# A minibinder at the surface of an Aquimarina dehydratase

The starting design is a helical, 77-residue minibinder that sits against hydroxymyristoyl-ACP dehydratase from Aquimarina. All structures and binding changes described here are computed predictions, not laboratory observations.

Target sequence: MTTLSILKELPYQKPFLFVDRIIHVNEQQITGTYTFLEDEYFYKGHQKKEPVTPGFILIECMSQIGLVSLGIYLFRNELRDEPLGVAITDTNIHFYTSVLPGEKVTVISDKEYFKFNILKCKMVMYDSKQNLIAKGTITAKLTP

Starting binder: HEITVDDLLDDPDLLERLRGKSEEEAFTEVFAELFERMAQQHPDVFYSPHATSAGFRLLRRIARLAQAVLAALRRRR

A model of the two together, with the target as the first chain:
Amino acid sequence: MTTLSILKELPYQKPFLFVDRIIHVNEQQITGTYTFLEDEYFYKGHQKKEPVTPGFILIECMSQIGLVSLGIYLFRNELRDEPLGVAITDTNIHFYTSVLPGEKVTVISDKEYFKFNILKCKMVMYDSKQNLIAKGTITAKLTP
Amino acid sequence: HEITVDDLLDDPDLLERLRGKSEEEAFTEVFAELFERMAQQHPDVFYSPHATSAGFRLLRRIARLAQAVLAALRRRR
């Protein structure tokens, strides 16, 4: 399965798609990137001179790159008529720096547990200068 | 009041804004409308750094509702 075929299998579309590229993937790890746009809907809540990307958007980006994309890879040899089912059951993410409109992020995700169609991943998100934006874990039940 | 698919389908101003738009443009408009309405109903969630899990769950609900609205609009054509 190619990194491009993972992108094609993602069950998301703009403006609810936060994956630009999958850099590499194997049974244990996935790395991907996304660039937040200047005009995203979540910046319009204007109490600030300089809007920042909300934490719940960063969690969604991390989940799409680090968990859902890896789940697609892990089930690559199983035939499906429907997109991979994903039910996020737990998130535990800590934030260290902000992400501004226009900034590119890199998500690195390591498989921590994959049994009984439960996938738990340990993830980190970096900016283009390799500063730590966020890290923690996301867990989901997958339905192939 | 929980926002429903019918709340959007019964909004004539929204439907006029969607007239003539591609499916991708309509999805973007519907998603943005739902986000705005949810943020107005839950300002403590959407504008607080302390409610990230609740914001994540509402965002995913917005995505599901937007897909359902677009599916309903297709059936009307």

The binder's third helix lays F27, F31 and F35 across the target's Q13–F16 loop and its helical residues Y41, F42 and F56. From the fourth helix, binder F46 and Y47 meet target F56 and G45, respectively. The fifth helix contributes T52, F56, L59, R60 and A63. Both chains happen to have an F56.

Each mutant is made from, and compared with, the parent sequence, meaning the best design so far.

## The third helix and the target's aromatic patch

Is the F35T mutant predicted to bind worse than the parent sequence? Yes, far worse. Binder F35 nestles against target Y41, F42 and F56, and with threonine there the binder cannot be placed reliably. A short, polar side chain probably cannot cover those rings.

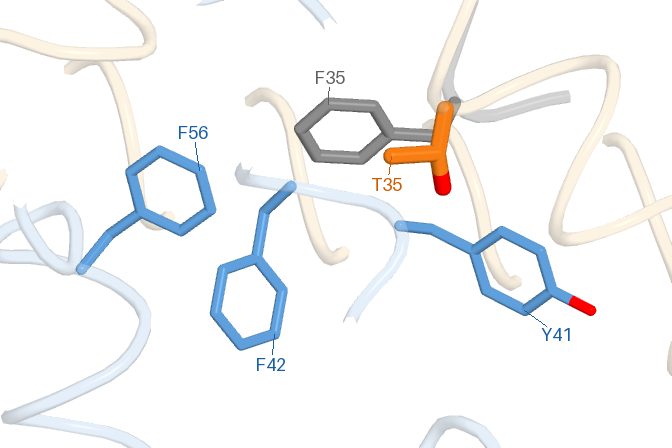
F35T beside target Y41, F42 and F56, with the old side chain in gray, the new one in orange and the target's residues in blue. These views use one predicted model apiece and draw its polar contacts as dashes; only those that persist from model to model count as bonds in the text.

Does F35Q hurt or help modelled binding? It hurts badly. Again no trustworthy complex emerges. Glutamine reaches farther than threonine, but its amide seems a poor replacement for a nonpolar ring among the target's aromatics.

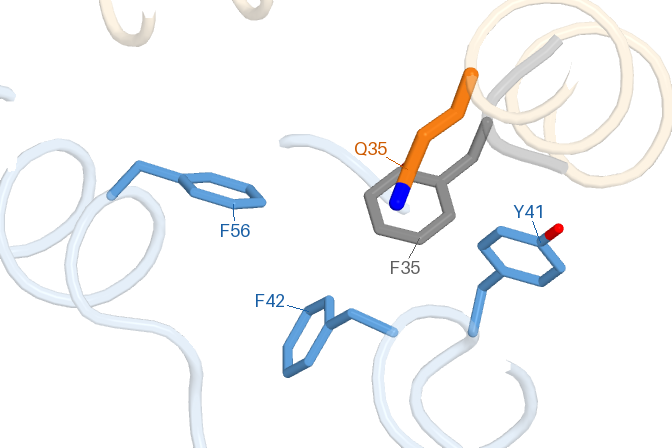
F35Q with target Y41, F42 and F56.

## The target loop and the area around target E60

Is the mutant with F27R and R60D expected to be a stronger binder or a weaker one? A much weaker one. In the parent, binder F27 lies along target Q13, K14 and P15, while binder R60 forms a hydrogen bond to target Y12 and a salt bridge with target E60. The mutant's position is uncertain. Each substitution could bring like charges together, arginine near target K14 and aspartate near target E60, so either may be responsible.

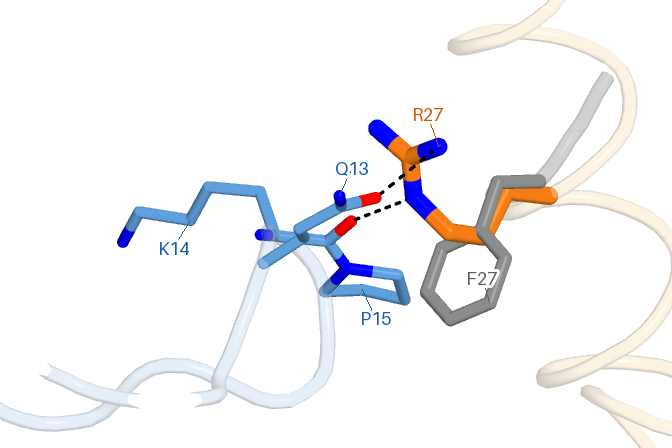
F27R with target Q13, K14 and P15.

R60E with A63Q: a predicted gain, loss or wash? A large loss. Glutamate cannot keep the salt bridge to target E60 and may repel it, while glutamine may crowd target F16, where binder A63 rests. With no dependable bound structure, both explanations remain inferences.

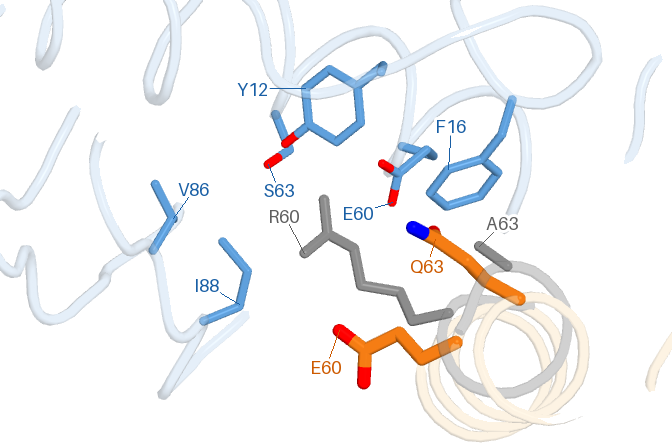
R60E and A63Q among target Y12, F16, E60, S63, V86 and I88.

Does combining F56W and L59Q make computed binding worse? Yes, by a wide margin. The parent's F56 contacts target I59, E60 and I88, and its L59 sits among target F16, F56, I57 and E60. The mutant finds no convincing fit, perhaps because tryptophan is too bulky, or because glutamine is too polar for its mostly oily surroundings.

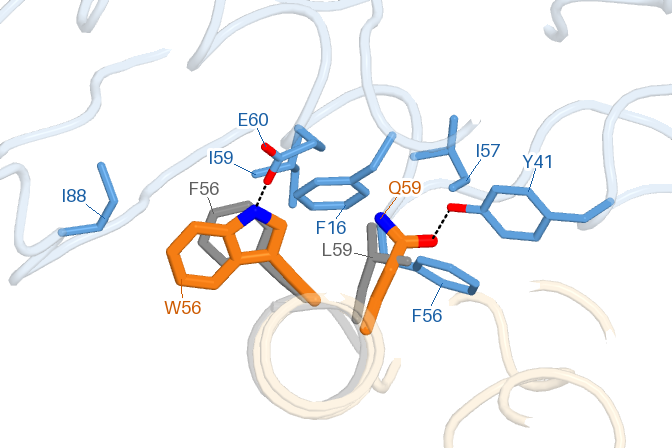
L59Q and F56W among target F16, Y41, F56, I57, I59, E60 and I88.

Does L59F hurt or help in the prediction? It helps. Phenylalanine keeps leucine's contacts with target F16, F56, I57 and E60 and also reaches F18 and Y41. Next door, binder R60 gains packing against target E60 and I88. The larger ring appears to fill spare room in an aromatic pocket, and L59F joins the parent sequence.

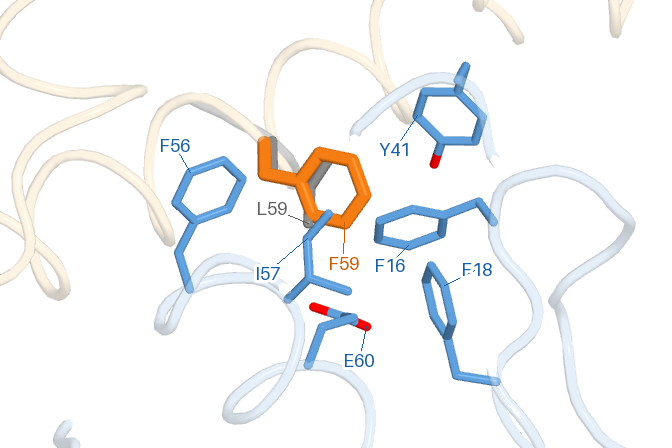
L59F with target F16, F18, Y41, F56, I57 and E60.

## Along target P15 and Y41

Is F31I modelled as a stronger binder than this new parent, or a weaker one? A far weaker one. Binder F31 spans target P15, F16 and Y41, whereas isoleucine misses F16. Binder T28 settles onto target P15, and binder R60 loses its packing against target I88. The branched side chain probably lacks the reach of the ring.

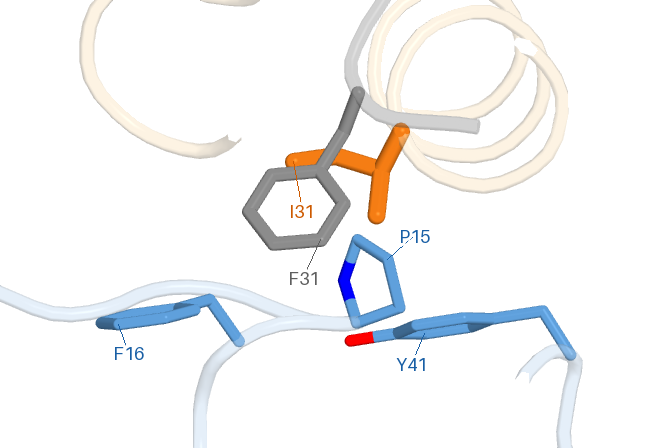
F31I with target P15, F16 and Y41.

What about F31V with F35S: gain, loss or wash? A heavy predicted loss. The pair removes rings that together cover target P15, F16, Y41, F42 and F56, and the binder no longer docks with any certainty. That fits the earlier results for single substitutions at these positions.

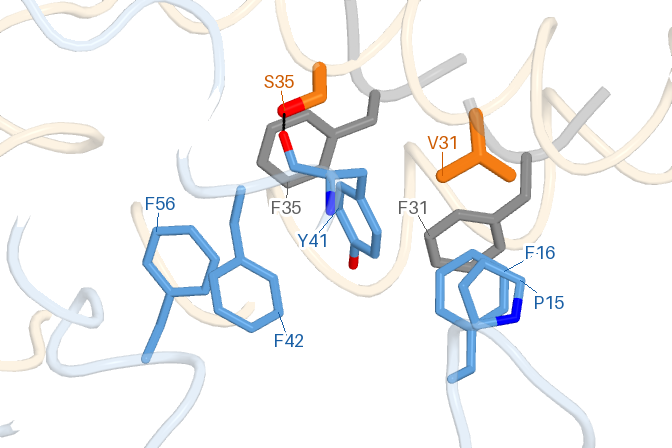
F31V and F35S with target P15, F16, Y41, F42 and F56.

Is F27W expected to bind worse than the parent sequence? Yes, much worse. Tryptophan keeps the contacts with target Q13, K14 and P15 and even adds a hydrogen bond to the K14 backbone. The contacts do not explain this result, a reminder that an extra hydrogen bond guarantees nothing.

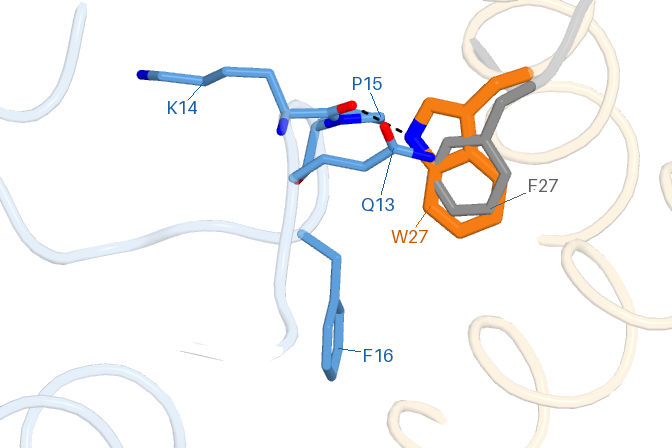
F27W beside target Q13, K14, P15 and F16.

Does T28M hurt or help computed binding? It hurts. Threonine and methionine both only graze target K14 and P15, so the longer chain adds no packing. Binder R60 also stops packing against target E60 and I88, which may contribute to the decline.

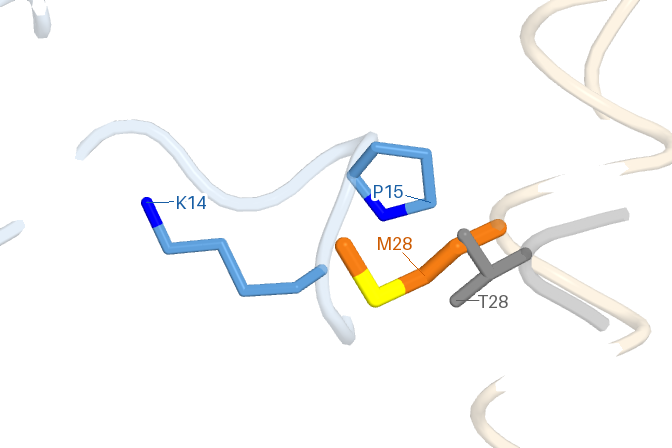
T28M with target K14 and P15.

## Across the third and fifth helices

Do F31L and T52W together make a stronger binder or a weaker one? A far weaker one, by prediction. Binder T52 only brushes target F56 in the current parent, and tryptophan reaches target I59, I93 and F95. Leucine at 31, however, loses target F16, just as isoleucine does. Binder T28 gains packing against target P15, while binder F27 and R60 lose theirs against target K14 and I88. The missing ring at 31 is a plausible cause, but tryptophan's own effect is not isolated.

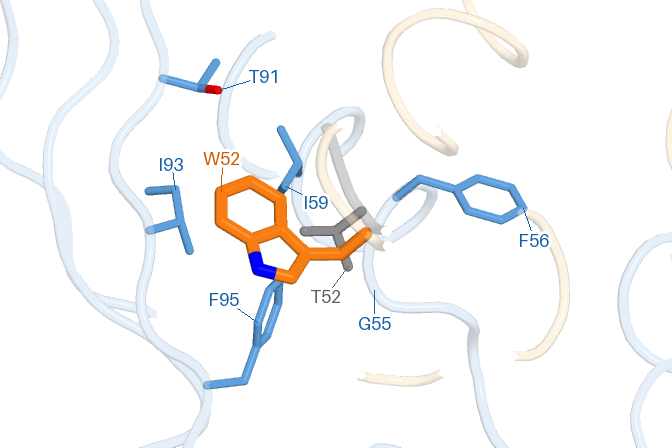
T52W among target G55, F56, I59, T91, I93 and F95.

Is F35I a gain, a loss or a wash? A large computed loss. The packing against target Y41, F42 and F56 gives way to a complex too uncertain to interpret. Since isoleucine is nonpolar, oiliness alone seems insufficient here, and shape and reach probably matter too.

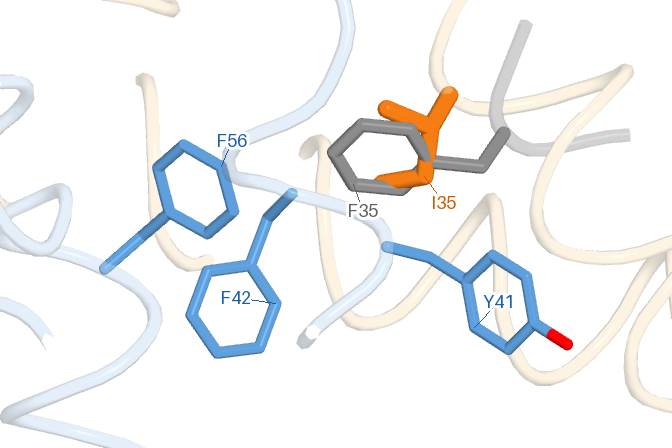
F35I with target Y41, F42 and F56.

Is the mutant carrying F27Q and A63F predicted to bind worse? Yes, far worse. Glutamine merely skims target Q13, K14 and P15, where the ring lay snugly. Phenylalanine at 63 finds only target F16, as alanine does, and binder R60 loses its packing against target I88. Looser coverage of the loop is a reasonable suspect, though bulk at 63 could also count.

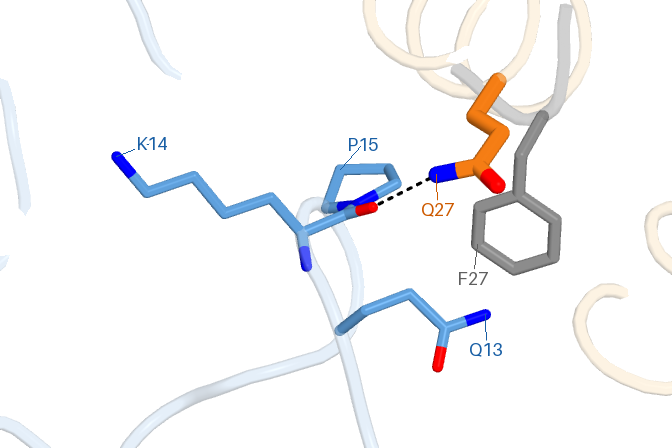
F27Q with target Q13, K14 and P15.

Does pairing T52A with S53Q hurt or help? It helps predicted binding. Where threonine only brushes target F56, alanine tucks against target G55 and F95. Binder S53 lightly touches target T91, and glutamine adds an equally faint touch on target I59. A small residue at 52 may let the helix sit closer over the glycine, although neither substitution is tested alone. Both enter the parent sequence.

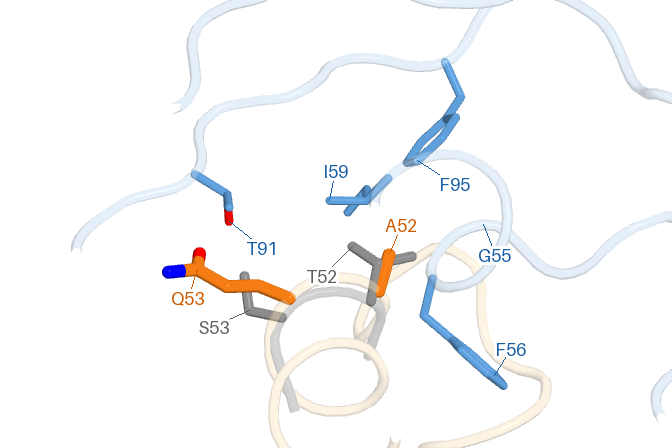
T52A and S53Q with target G55, F56, I59, T91 and F95.

Which describes F31Y with F56V, stronger or weaker than the updated parent? Much weaker, as modelled. Tyrosine keeps the contacts with target P15, F16 and Y41 and adds a hydrogen bond to Y41. Valine at binder position 56 touches target F56 and I59 but gives up E60, I88 and T91. That lost reach toward the target's strands may be costly, as may burying the tyrosine hydroxyl.

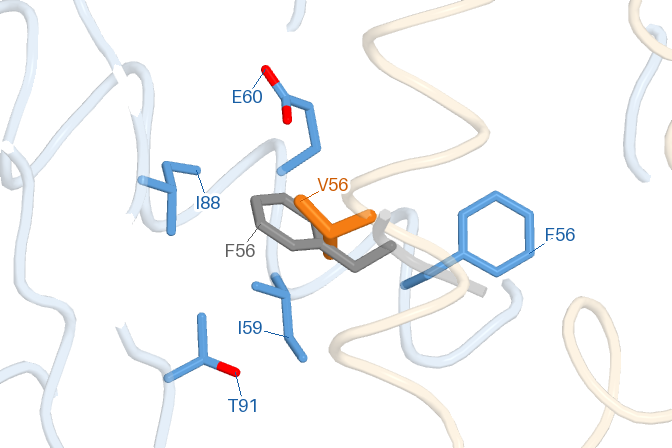
Binder substitution F56V with target F56, I59, E60, I88 and T91.

A32I with A63P: gain, loss or wash? A predicted gain. Binder A32 has no consistent partner, whereas isoleucine leans on target Y41, and proline at 63 keeps alanine's contact with target F16. Binder T28 now packs against target P15, though binder F27 loses target K14 and binder R60 loses its hydrogen bond to target Y12. Extra nonpolar coverage of Y41 could explain the gain, but the credit belongs to the pair, and both are carried forward.

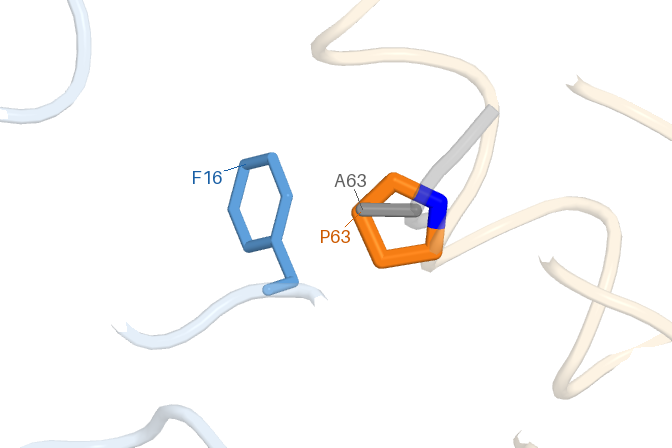
A63P beside target F16.

Is the mutant with V30I and F56L worse than this parent? No, their computed binding is comparable. Binder position 30 makes no steady contact with either side chain. Leucine at 56 retains target I59 and E60 but lets go of target F56, I88 and T91, while binder Q53 gains a hydrogen bond to T91 that may compensate. The parent sequence stays unchanged.

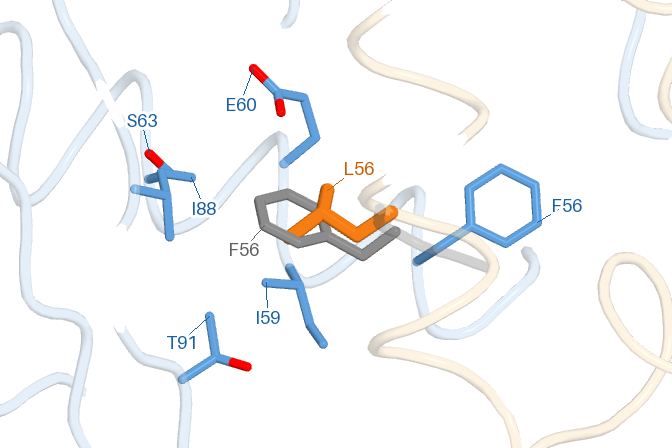
Binder substitution F56L with target F56, I59, E60, S63, I88 and T91.

Do F35M and A52P hurt or help expected binding? They hurt. Methionine holds target Y41 and F56 but misses F42. Proline keeps alanine's contacts with target G55 and F95, and binder Q53 gains packing against target I59. The drop is milder than with the other substitutions at 35, perhaps because a long, flexible, nonpolar chain partly mimics the ring, though proline's share is unknown. Neither substitution is kept.

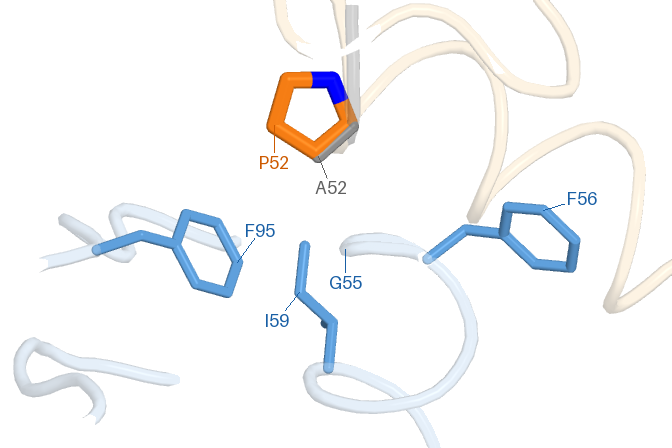
A52P with target G55, F56, I59 and F95.

## The whole interface

The best design carries A32I, T52A, S53Q, L59F and A63P. It is predicted to bind far better than the starting design, with a confidently modelled interface.

Final binder: HEITVDDLLDDPDLLERLRGKSEEEAFTEVFIELFERMAQQHPDVFYSPHAAQAGFRLFRRIPRLAQAVLAALRRRR

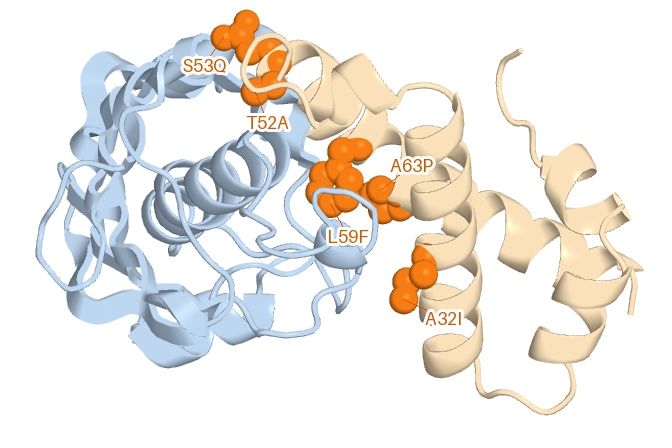
The whole final complex, with the target in pale blue, the binder in pale orange and the side chains that differ from the start as orange spheres.

On the binder's third helix, the predictions favor phenylalanine at 27, 31 and 35, covering the target's Q13–F16 loop and its Y41, F42 and F56 patch. Binder F46 and Y47, never varied, extend the interface over target F56, G45, H46 and P54.

On the fifth helix, they favor phenylalanine at 59, in the pocket formed by target F16, F18, F56, I57 and E60. Arginine at 60 complements target E60, although it is only ever replaced alongside another residue. Binder position 56 appears to want a sizeable nonpolar side chain, with phenylalanine retained and leucine tolerated alongside V30I. The remaining preferences come as pairs: a small A52 against target G55 with Q53 hydrogen bonding to the backbone of target T91, and a nonpolar I32 on target Y41 with a compact P63 on target F16.

The predictions argue against smaller or polar replacements for the third helix's rings, tryptophan at 27, methionine at 28 and, probably, an acidic residue at binder position 60. Above all, they favor well-fitted nonpolar side chains over this target's aromatic surface.